# Side-chain replacements in a minibinder against a GntR family regulator

The target was a GntR family transcriptional regulator from Actinomycetes, possibly one domain of it: MPTGSDSRALYERVADSLRTSIERGELAPGDTVPPEQELAESHGVSRQTVRQALQQLTNEGLLSSGRGRGRTVRSQARLRWRLSHFESQGNHTADADAWANEVQDQGHLPLQEVSVGLEIPPKAVAERLNLDPEKDIVVVRRRLRYVDDVPFQVADSYFPEDLARGTALMQPKNVSVPGGLLASIGRAQTRMVDEIQIRMPTKDESSRLGLPAGTPVAEHMRTGYDADGLPVRVMVTIAPGDRHTLVYELDAS

The starting design was a helical minibinder of 67 residues: MESYEILKNLFVKEGPERFGISEEEAEKIADENRDLVKYLAEFYESVGDFEDLSFEQVEPLLRLLLN

Predicted starting complex, target first:
Amino acid sequence: MPTGSDSRALYERVADSLRTSIERGELAPGDTVPPEQELAESHGVSRQTVRQALQQLTNEGLLSSGRGRGRTVRSQARLRWRLSHFESQGNHTADADAWANEVQDQGHLPLQEVSVGLEIPPKAVAERLNLDPEKDIVVVRRRLRYVDDVPFQVADSYFPEDLARGTALMQPKNVSVPGGLLASIGRAQTRMVDEIQIRMPTKDESSRLGLPAGTPVAEHMRTGYDADGLPVRVMVTIAPGDRHTLVYELDAS
Amino acid sequence: MESYEILKNLFVKEGPERFGISEEEAEKIADENRDLVKYLAEFYESVGDFEDLSFEQVEPLLRLLLN
């Protein structure tokens, strides 16, 4: 089947043909790829060759995993997540938080599920909040965030329990206030330290976010400090690397 | 039943096997730590989960009573 001018394996030629169809929009995000037998006939190859081509495209992140319903074309949309921008006062409204405003500004529909719990602080959180896991408790606000009905990131905020007690931080609902929840209790963040680790997801993260195999995540850990230099929040965000561009825009004055 | 009593009863009922203490010791520990038990109970009542609260959900926090 290969000609003298085409040294690619048959499965690579099938994969390249399908990739081109995806790039041209002939197969749109959410479309189901034609059945293996149909592709085999149209390309003049075996079904095994088609399976190999589809697996290659799945490994490249262009198709979803085949789980008995065929493969679909994955969306390649990325959210520009402006990390220096989210904490500005201009992003807070009475009916949405800064993340939701950023998603809407990019033409997408945000949704998040919020729960609140009391926990023994995880080691990394305890270290950054100057807490003792044998004595101290944190309030955690857990968020699973969706963009256009697709799970998009996990964002958990941890607060010293004594800081959060008796405040809106204890409420299991998505409440947005001017300047943020910490500012509303006189503990506004004035300095932040971001730690970003690129890593492979845990099984739980992959399941909750519907990640294709081989999709790395950014683990973004932000420690916020108030005007007295005291740590007031650790936010841990798991952001899939194929769906986020992390943007820092800093004044160099 | 008040939320404090519910959480105390959960600790006394399931804590002995899990923490290696007697029911008498569990009663004493809960009574000596009344403020913490009350605070935890009021928190879980306020978030609406209290009627279905399992021991596993609160066990790490209840272990603080042993300190």
């Amino acid at each position: 089947m290969p000609t003298g001018s085409d040294s690619r394996a048959l499965y690579e030629r099938v994969a390249d043909s399908l990739r081109t169809s995806i790039e041209r929009g002939e197969l749109a995000p959410g479309d189901t790829v034609p059945p293996e037998q149909e592709l085999a006939e149209s390309h003049g190859v075996s079904r095994q060759t088609v399976r190999q081509a589809l697996q290659q495209l799945t490994n490249e992140g262009l198709l979803s995993s085949g789980r008995g319903r065929g493969r679909t074309v994955r969306s390649q949309a990325r959210l520009r997540w402006r990390l220096s921008h989210f904490e500005s006062q201009g992003n807070h409204t009475a009916d949405a938080d800064a993340w939701a405003n950023e998603v809407q500004d990019q033409g997408h529909l945000p949704l998040q599920e919020v729960s609140v719990g009391l926990e023994i602080p995880p080691k990394a959180v305890a270290e950054r909040l100057n807490l003792d896991p044998e004595k101290d408790i944190v309030v955690v606000r857990r968020r699973l965030r969706y963009v256009d009905d697709v799970p998009f990131q996990v964002a958990d905020s941890y607060f010293p329990e004594d800081l959060a007690r008796g405040t809106a931080l204890m409420q299991p609902k998505n409440v947005s206030v001017p300047g943020g929840l910490l500012a509303s209790i006189g503990r506004a963040q004035t300095r932040m330290v971001d730690e970003i680790q690129i890593r492979m997801p845990t099984k739980d993260e992959s399941s909750r976010l519907g990640l294709p195999a081989g999709t790395p995540v950014a683990e973004h850990m932000r420690t916020g400090y108030d005007a007295d230099g005291l740590p007031v929040r650790v936010m841990v965000t798991i952001a899939p690397g194929d769906r986020h561009t992390l943007v820092y825009e800093l004044d160099a004055s | 039943m008040e939320s404090y009593e519910i959480l105390k009863n959960l600790f006394v009922k399931e804590g002995p096997e899990r923490f290696g203490i007697s029911e008498e010791e569990a009663e004493k520990i809960a009574d000596e730590n009344r403020d913490l038990v009350k605070y935890l109970a009021e928190f879980y009542e306020s978030v609406g989960d209290f009627e279905d609260l399992s021991f596993e959900q609160v066990e790490p926090l209840l272990r603080l009573l042993l300190n």

The site centred on the target strand V116–E119, with the loop residues I120, D132–I137, R165 and P172 and the helical residues E161 and M170. The binder faced it mainly with helices 3 and 4. Residues numbered above 100 always belong to the target, and the rest to the binder. All structures and binding effects here were inferred by computation rather than observed.

## Step 1: Y39H/Y44W

In binder helix 3, Y39 lay against L118, E161 and R165 and hydrogen-bonded to E161, while Y44 grazed L118. If tested, Y39H/Y44W was expected to come out behind the starting design, which remained the current lead. The variant could not be placed reliably on the target, so no new contacts could explain the loss.

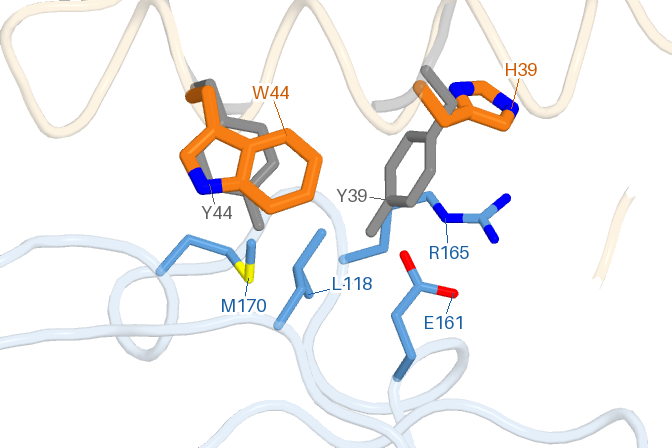
Y39H/Y44W near target L118, E161, R165 and M170, with old side chains in gray, new ones in orange and target residues in blue. In every panel, a dashed line is a polar contact in that particular model; the text goes by what most predictions agree on, which may be fewer bonds.

## Step 2: L64R

L64, in helix 4, rested on target I120 and I137. Adding L64R was predicted to make binding much tighter, and the variant became the current lead.

R64 touched I120, E134 and K135 and hydrogen-bonded to the backbone of P133, K135 and D136. Elsewhere, binder L40 gained contact with L118, and N67 lost its bond to the E134 backbone. Arginine probably suited this loop because its hydrocarbon stem preserved some packing while its tip donated hydrogen bonds to backbone carbonyls, which a leucine side chain cannot do.

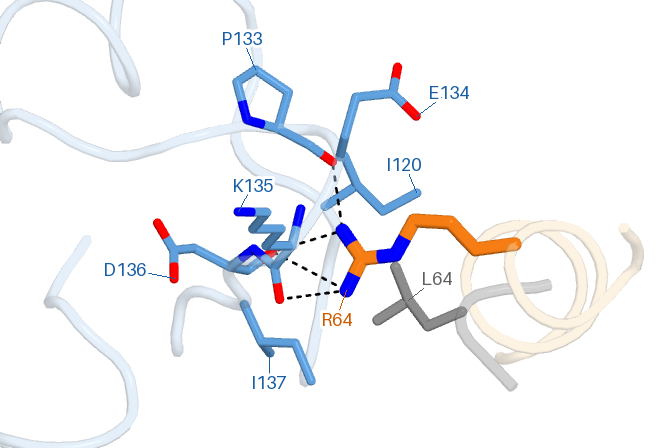
L64R beside target I120 and P133–I137.

## Step 3: L40F/V47F

In helix 3, L40 contacted L118 and V47 contacted P172. Under L40F/V47F, the modelled interaction was strongly disfavoured, and the pair was dropped. No dependable complex emerged. The larger rings may have crowded the interface, but neither could be blamed individually.

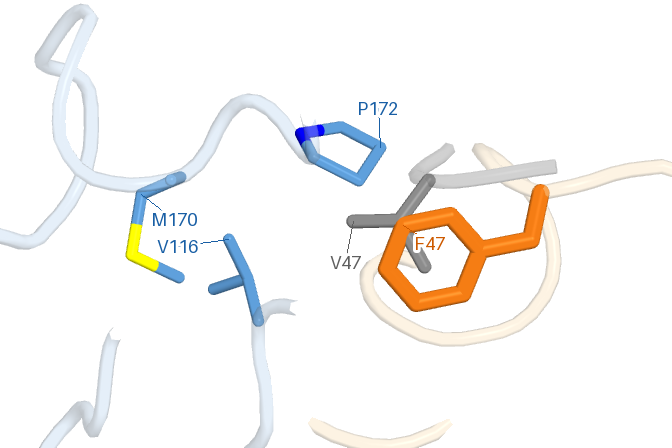
V47F near target V116, M170 and P172.

## Step 4: F43I/L61M

F43 in helix 3 covered V116, G117, L118 and M170, and L61 in helix 4 covered L118, E119, I120 and I137. Predicted binding by F43I/L61M trailed far behind that of the current lead. Its bound arrangement was uncertain. Both replacements were hydrophobic, suggesting that shape also mattered in at least one position.

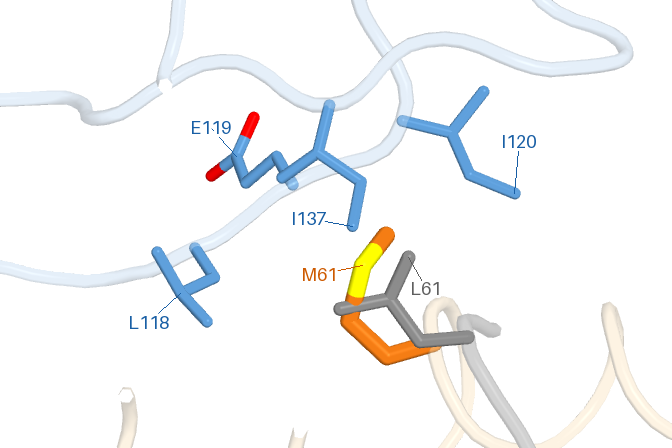
L61M among target L118, E119, I120 and I137.

## Step 5: Y39Q/L61W

Y39 supplied the hydrogen bond to E161, and L61 sat between the target strand and I137. In a test, Y39Q/L61W was expected to finish far behind the current lead. No trustworthy placement was found. Tryptophan may have been too bulky, although the loss of tyrosine could also have contributed.

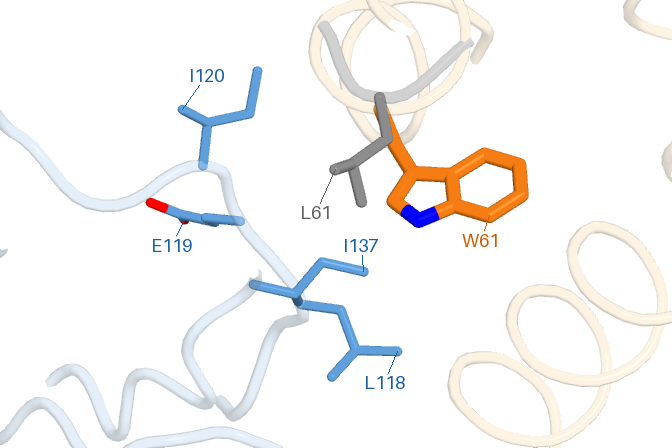
L61W laid onto the earlier design's pose, with target L118, E119, I120 and I137.

## Step 6: Y39E/L40Y/V47A

Along helix 3, Y39 touched L118, E161 and R165, L40 touched L118, and V47 touched P172. Introducing Y39E/L40Y/V47A was predicted to weaken binding greatly, and the set was discarded. Without a reliable structure, repulsion from E161, crowding at position 40 and lost packing on P172 all remained conjectures.

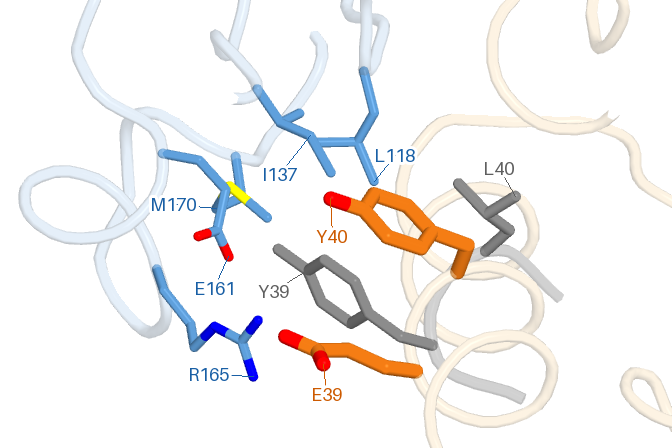
Y39E/L40Y laid onto the earlier design's pose, near target L118, E161 and R165.

## Step 7: L40I/V47K

L40 and V47 made nonpolar contacts with L118 and P172, respectively. With L40I/V47K, the computed interaction was heavily disfavoured, so the current lead stood. The variant had no convincing bound position. One possible cause was the cost of bringing a charged lysine against nonpolar surface.

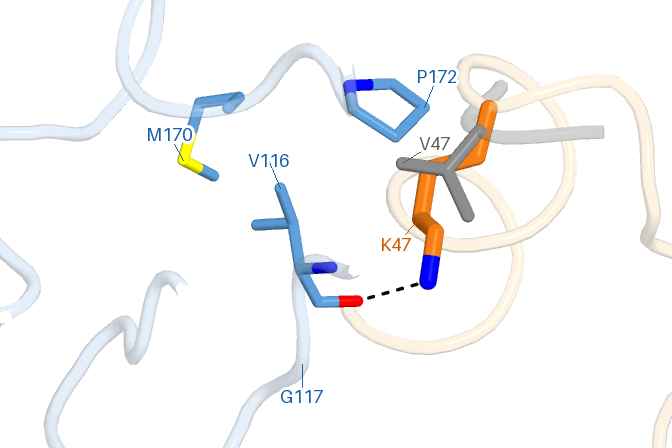
V47K near target V116, G117, M170 and P172.

## Step 8: D49E/Q57R

D49, in a binder loop, had no lasting target contact, and Q57 in helix 4 only brushed L118. Predicted binding by D49E/Q57R surpassed that of the current lead, and both replacements were carried forward.

R57 hydrogen-bonded to the backbone of V116, a residue that E49 just reached. The long arginine plausibly helped by engaging the strand backbone, though neither replacement was tried alone.

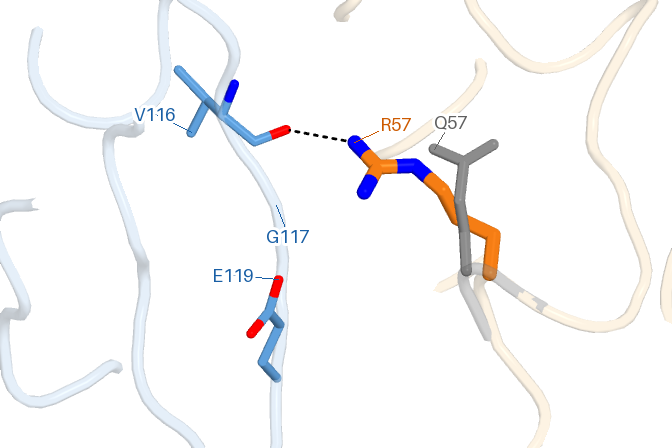
Q57R beside target V116, G117 and E119.

## Step 9: E2S/Y39R/V47I

E2, near the binder's N terminus, made no stable contact. Y39 lay against L118 and hydrogen-bonded to E161, and V47 met P172. If tested, E2S/Y39R/V47I was expected to come out ahead of the current lead, and all three were kept.

R39 formed a salt bridge with E161, despite sitting near the positive R165. I47 retained the P172 contact, and S2 remained unengaged. The charge pairing may have helped, as may the larger isoleucine, but their contributions were not separated.

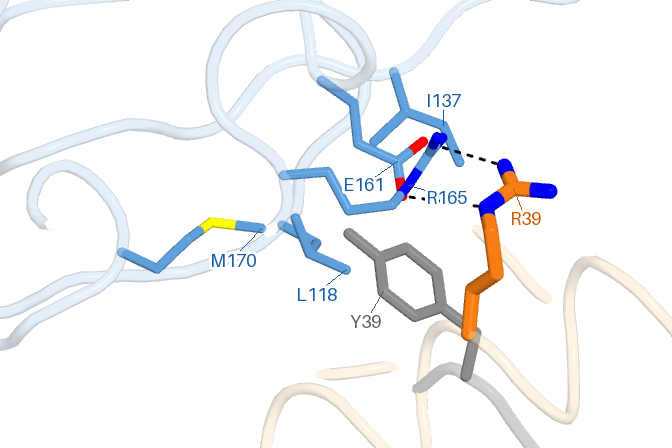
Y39R near target L118, E161 and R165.

## Step 10: L36Y

L36, in helix 3, made only glancing contact with I137. Adding L36Y was predicted to make binding much weaker, and it was not kept.

Y36 still only grazed I137, but other contacts shifted. R39 gained I137, F43 gained V139 and Y44 gained L118, while L40 lost L118, F43 lost V116 and L61 lost I120. The larger ring seemed to disturb the central packing indirectly.

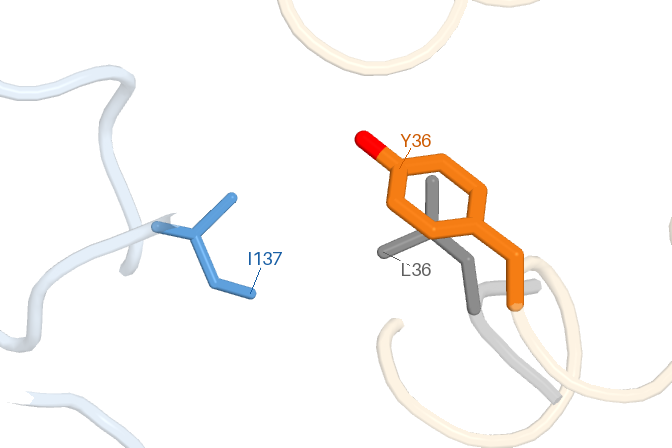
L36Y beside target I137.

## Step 11: E27K/L36Y

E27, in helix 2, had no persistent target contact, and L36 lightly touched I137. Under E27K/L36Y, the modelled interaction was strongly disfavoured relative to the current lead.

Neither new side chain engaged the target steadily, and L40, F43 and L61 lost the same contacts as in step 10. The repetition pointed to tyrosine as the cause, with no evident rescue from the charge reversal.

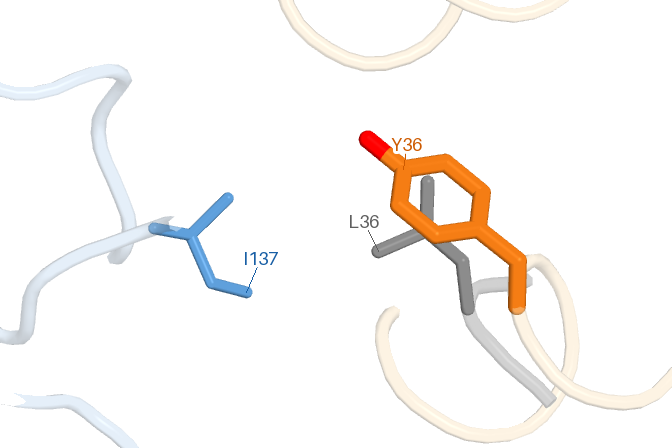
L36Y, from the E27K/L36Y variant, with target I137.

## Step 12: L40F/R64M

L40 rested on L118, while R64 lay against I120 and by now hydrogen-bonded along the backbone from P133 to D136. Computed binding by L40F/R64M fell far short of that of the current lead. No credible complex resulted. Methionine could not supply arginine's hydrogen bonds, but L40F had also featured in the loss at step 3, so either might have been responsible.

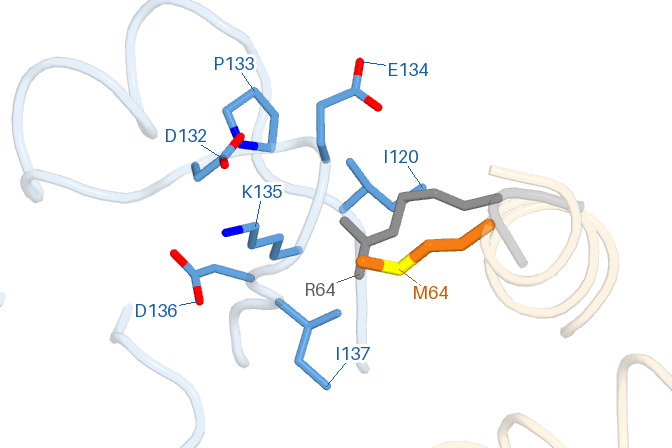
R64M beside target I120 and D132–I137.

## Step 13: R39K/L40D/L61M

R39 paired with E161, and L40 and L61 shared L118, with L61 also reaching E119, I120 and I137. Put to a test, R39K/L40D/L61M was expected to land far behind the current lead. Its position on the target was unresolved. Aspartate beside the nonpolar L118 was a plausible liability, though the shorter lysine and flexible methionine could not be excluded.

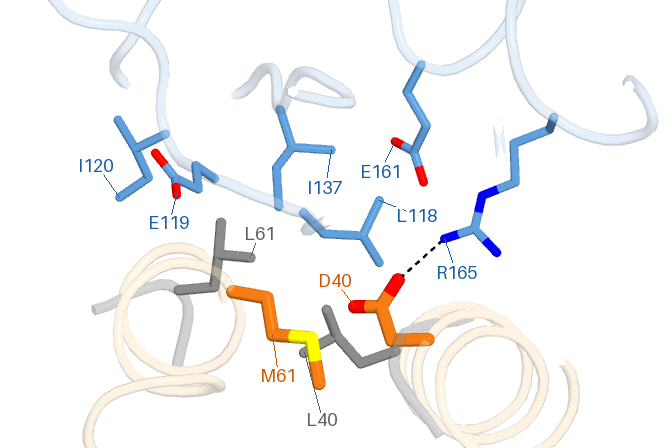
L40D/L61M near target L118, E119, I120 and I137.

## Step 14: S3P/L40I/S46E

S3 in helix 1 and S46 in helix 3 lacked stable target contacts, while L40 met L118. Adding S3P/L40I/S46E was predicted to leave binding about the same, and the current lead was retained.

I40 only brushed L118, while E46 lay against M170. Among other shifts, R39 gained a backbone hydrogen bond with R165 and R64 lost its bond to E134, so gains and losses may have cancelled. That L40I was tolerated here cast suspicion on V47K in step 7, although the surrounding sequences differed.

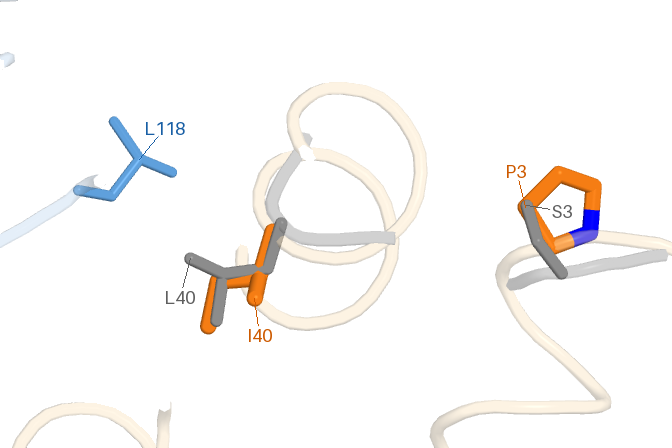
S3P/L40I, shown with target L118.

## Step 15: R39L/L61P

R39 held the salt bridge to E161, and L61 nestled among L118, E119, I120 and I137. With R39L/L61P, the predicted interaction was sharply disfavoured, and the pair was set aside. No bound structure could be trusted. Leucine cannot form a salt bridge and proline tends to break helices, so both were plausible causes.

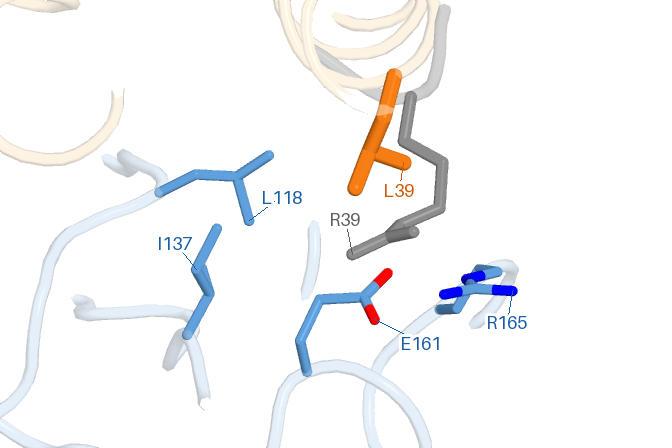
R39L near target L118, I137, E161 and R165.

## Step 16: Y44H/L61I

In the current lead, Y44 lay on G117 and hydrogen-bonded to the L118 backbone, while L61 contacted L118–I120 and I137. Modelled binding by Y44H/L61I trailed that of the current lead, which stayed in place.

H44 made no lasting contact, and I61 lost L118 while keeping its other partners. R39 gained contact with R165. Histidine was probably too short to reach the strand, and isoleucine's branching may have fitted less well, but the two effects were not separated.

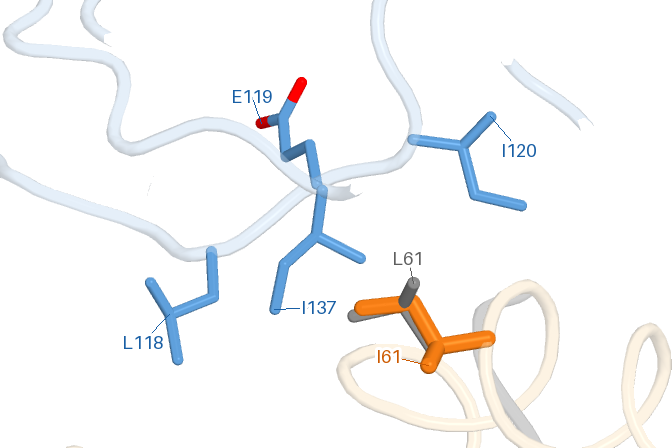
L61I among target L118, E119, I120 and I137.

## The final design and what the target wants

The best design came from step 9 and carried E2S/Y39R/V47I/D49E/Q57R/L64R. Its interface was modelled with confidence, and it was predicted to bind far better than the start.

Final sequence: MSSYEILKNLFVKEGPERFGISEEEAEKIADENRDLVKRLAEFYESIGEFEDLSFERVEPLLRRLLN

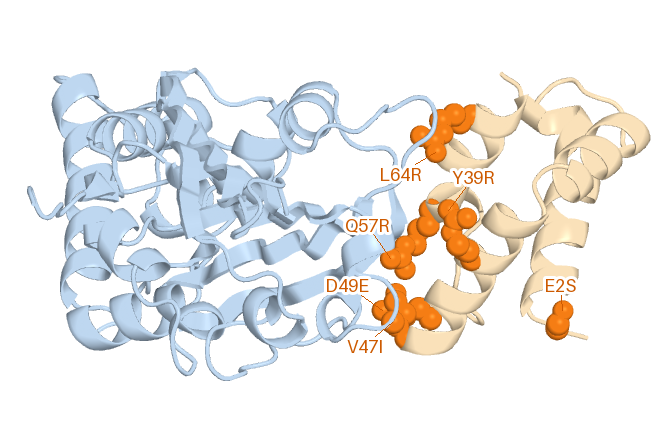
The final complex, with the target in pale blue, the binder in pale orange and side chains that differ from the start as orange spheres.

The predictions favoured a closely fitted nonpolar centre, with binder L40, F43 and L61 around target L118 and a medium-sized aliphatic residue at position 47 against P172. Around it they favoured long hydrogen-bond donors that reached the target backbone: R64 at the P133–D136 loop, R57 at V116 and Y44 at L118. R39 added a positive partner for E161. Arginine at 64 had the clearest support, as the only gain from a single replacement.

The clearest thing to avoid was tyrosine at 36, despite that position's marginal contact. The predictions also went against variants with aromatic or acidic residues at 40, with phenylalanine, alanine or lysine at 47, or with any tested replacement of F43, Y44 or L61. Those changes always came in combination, so the case against each one was less certain.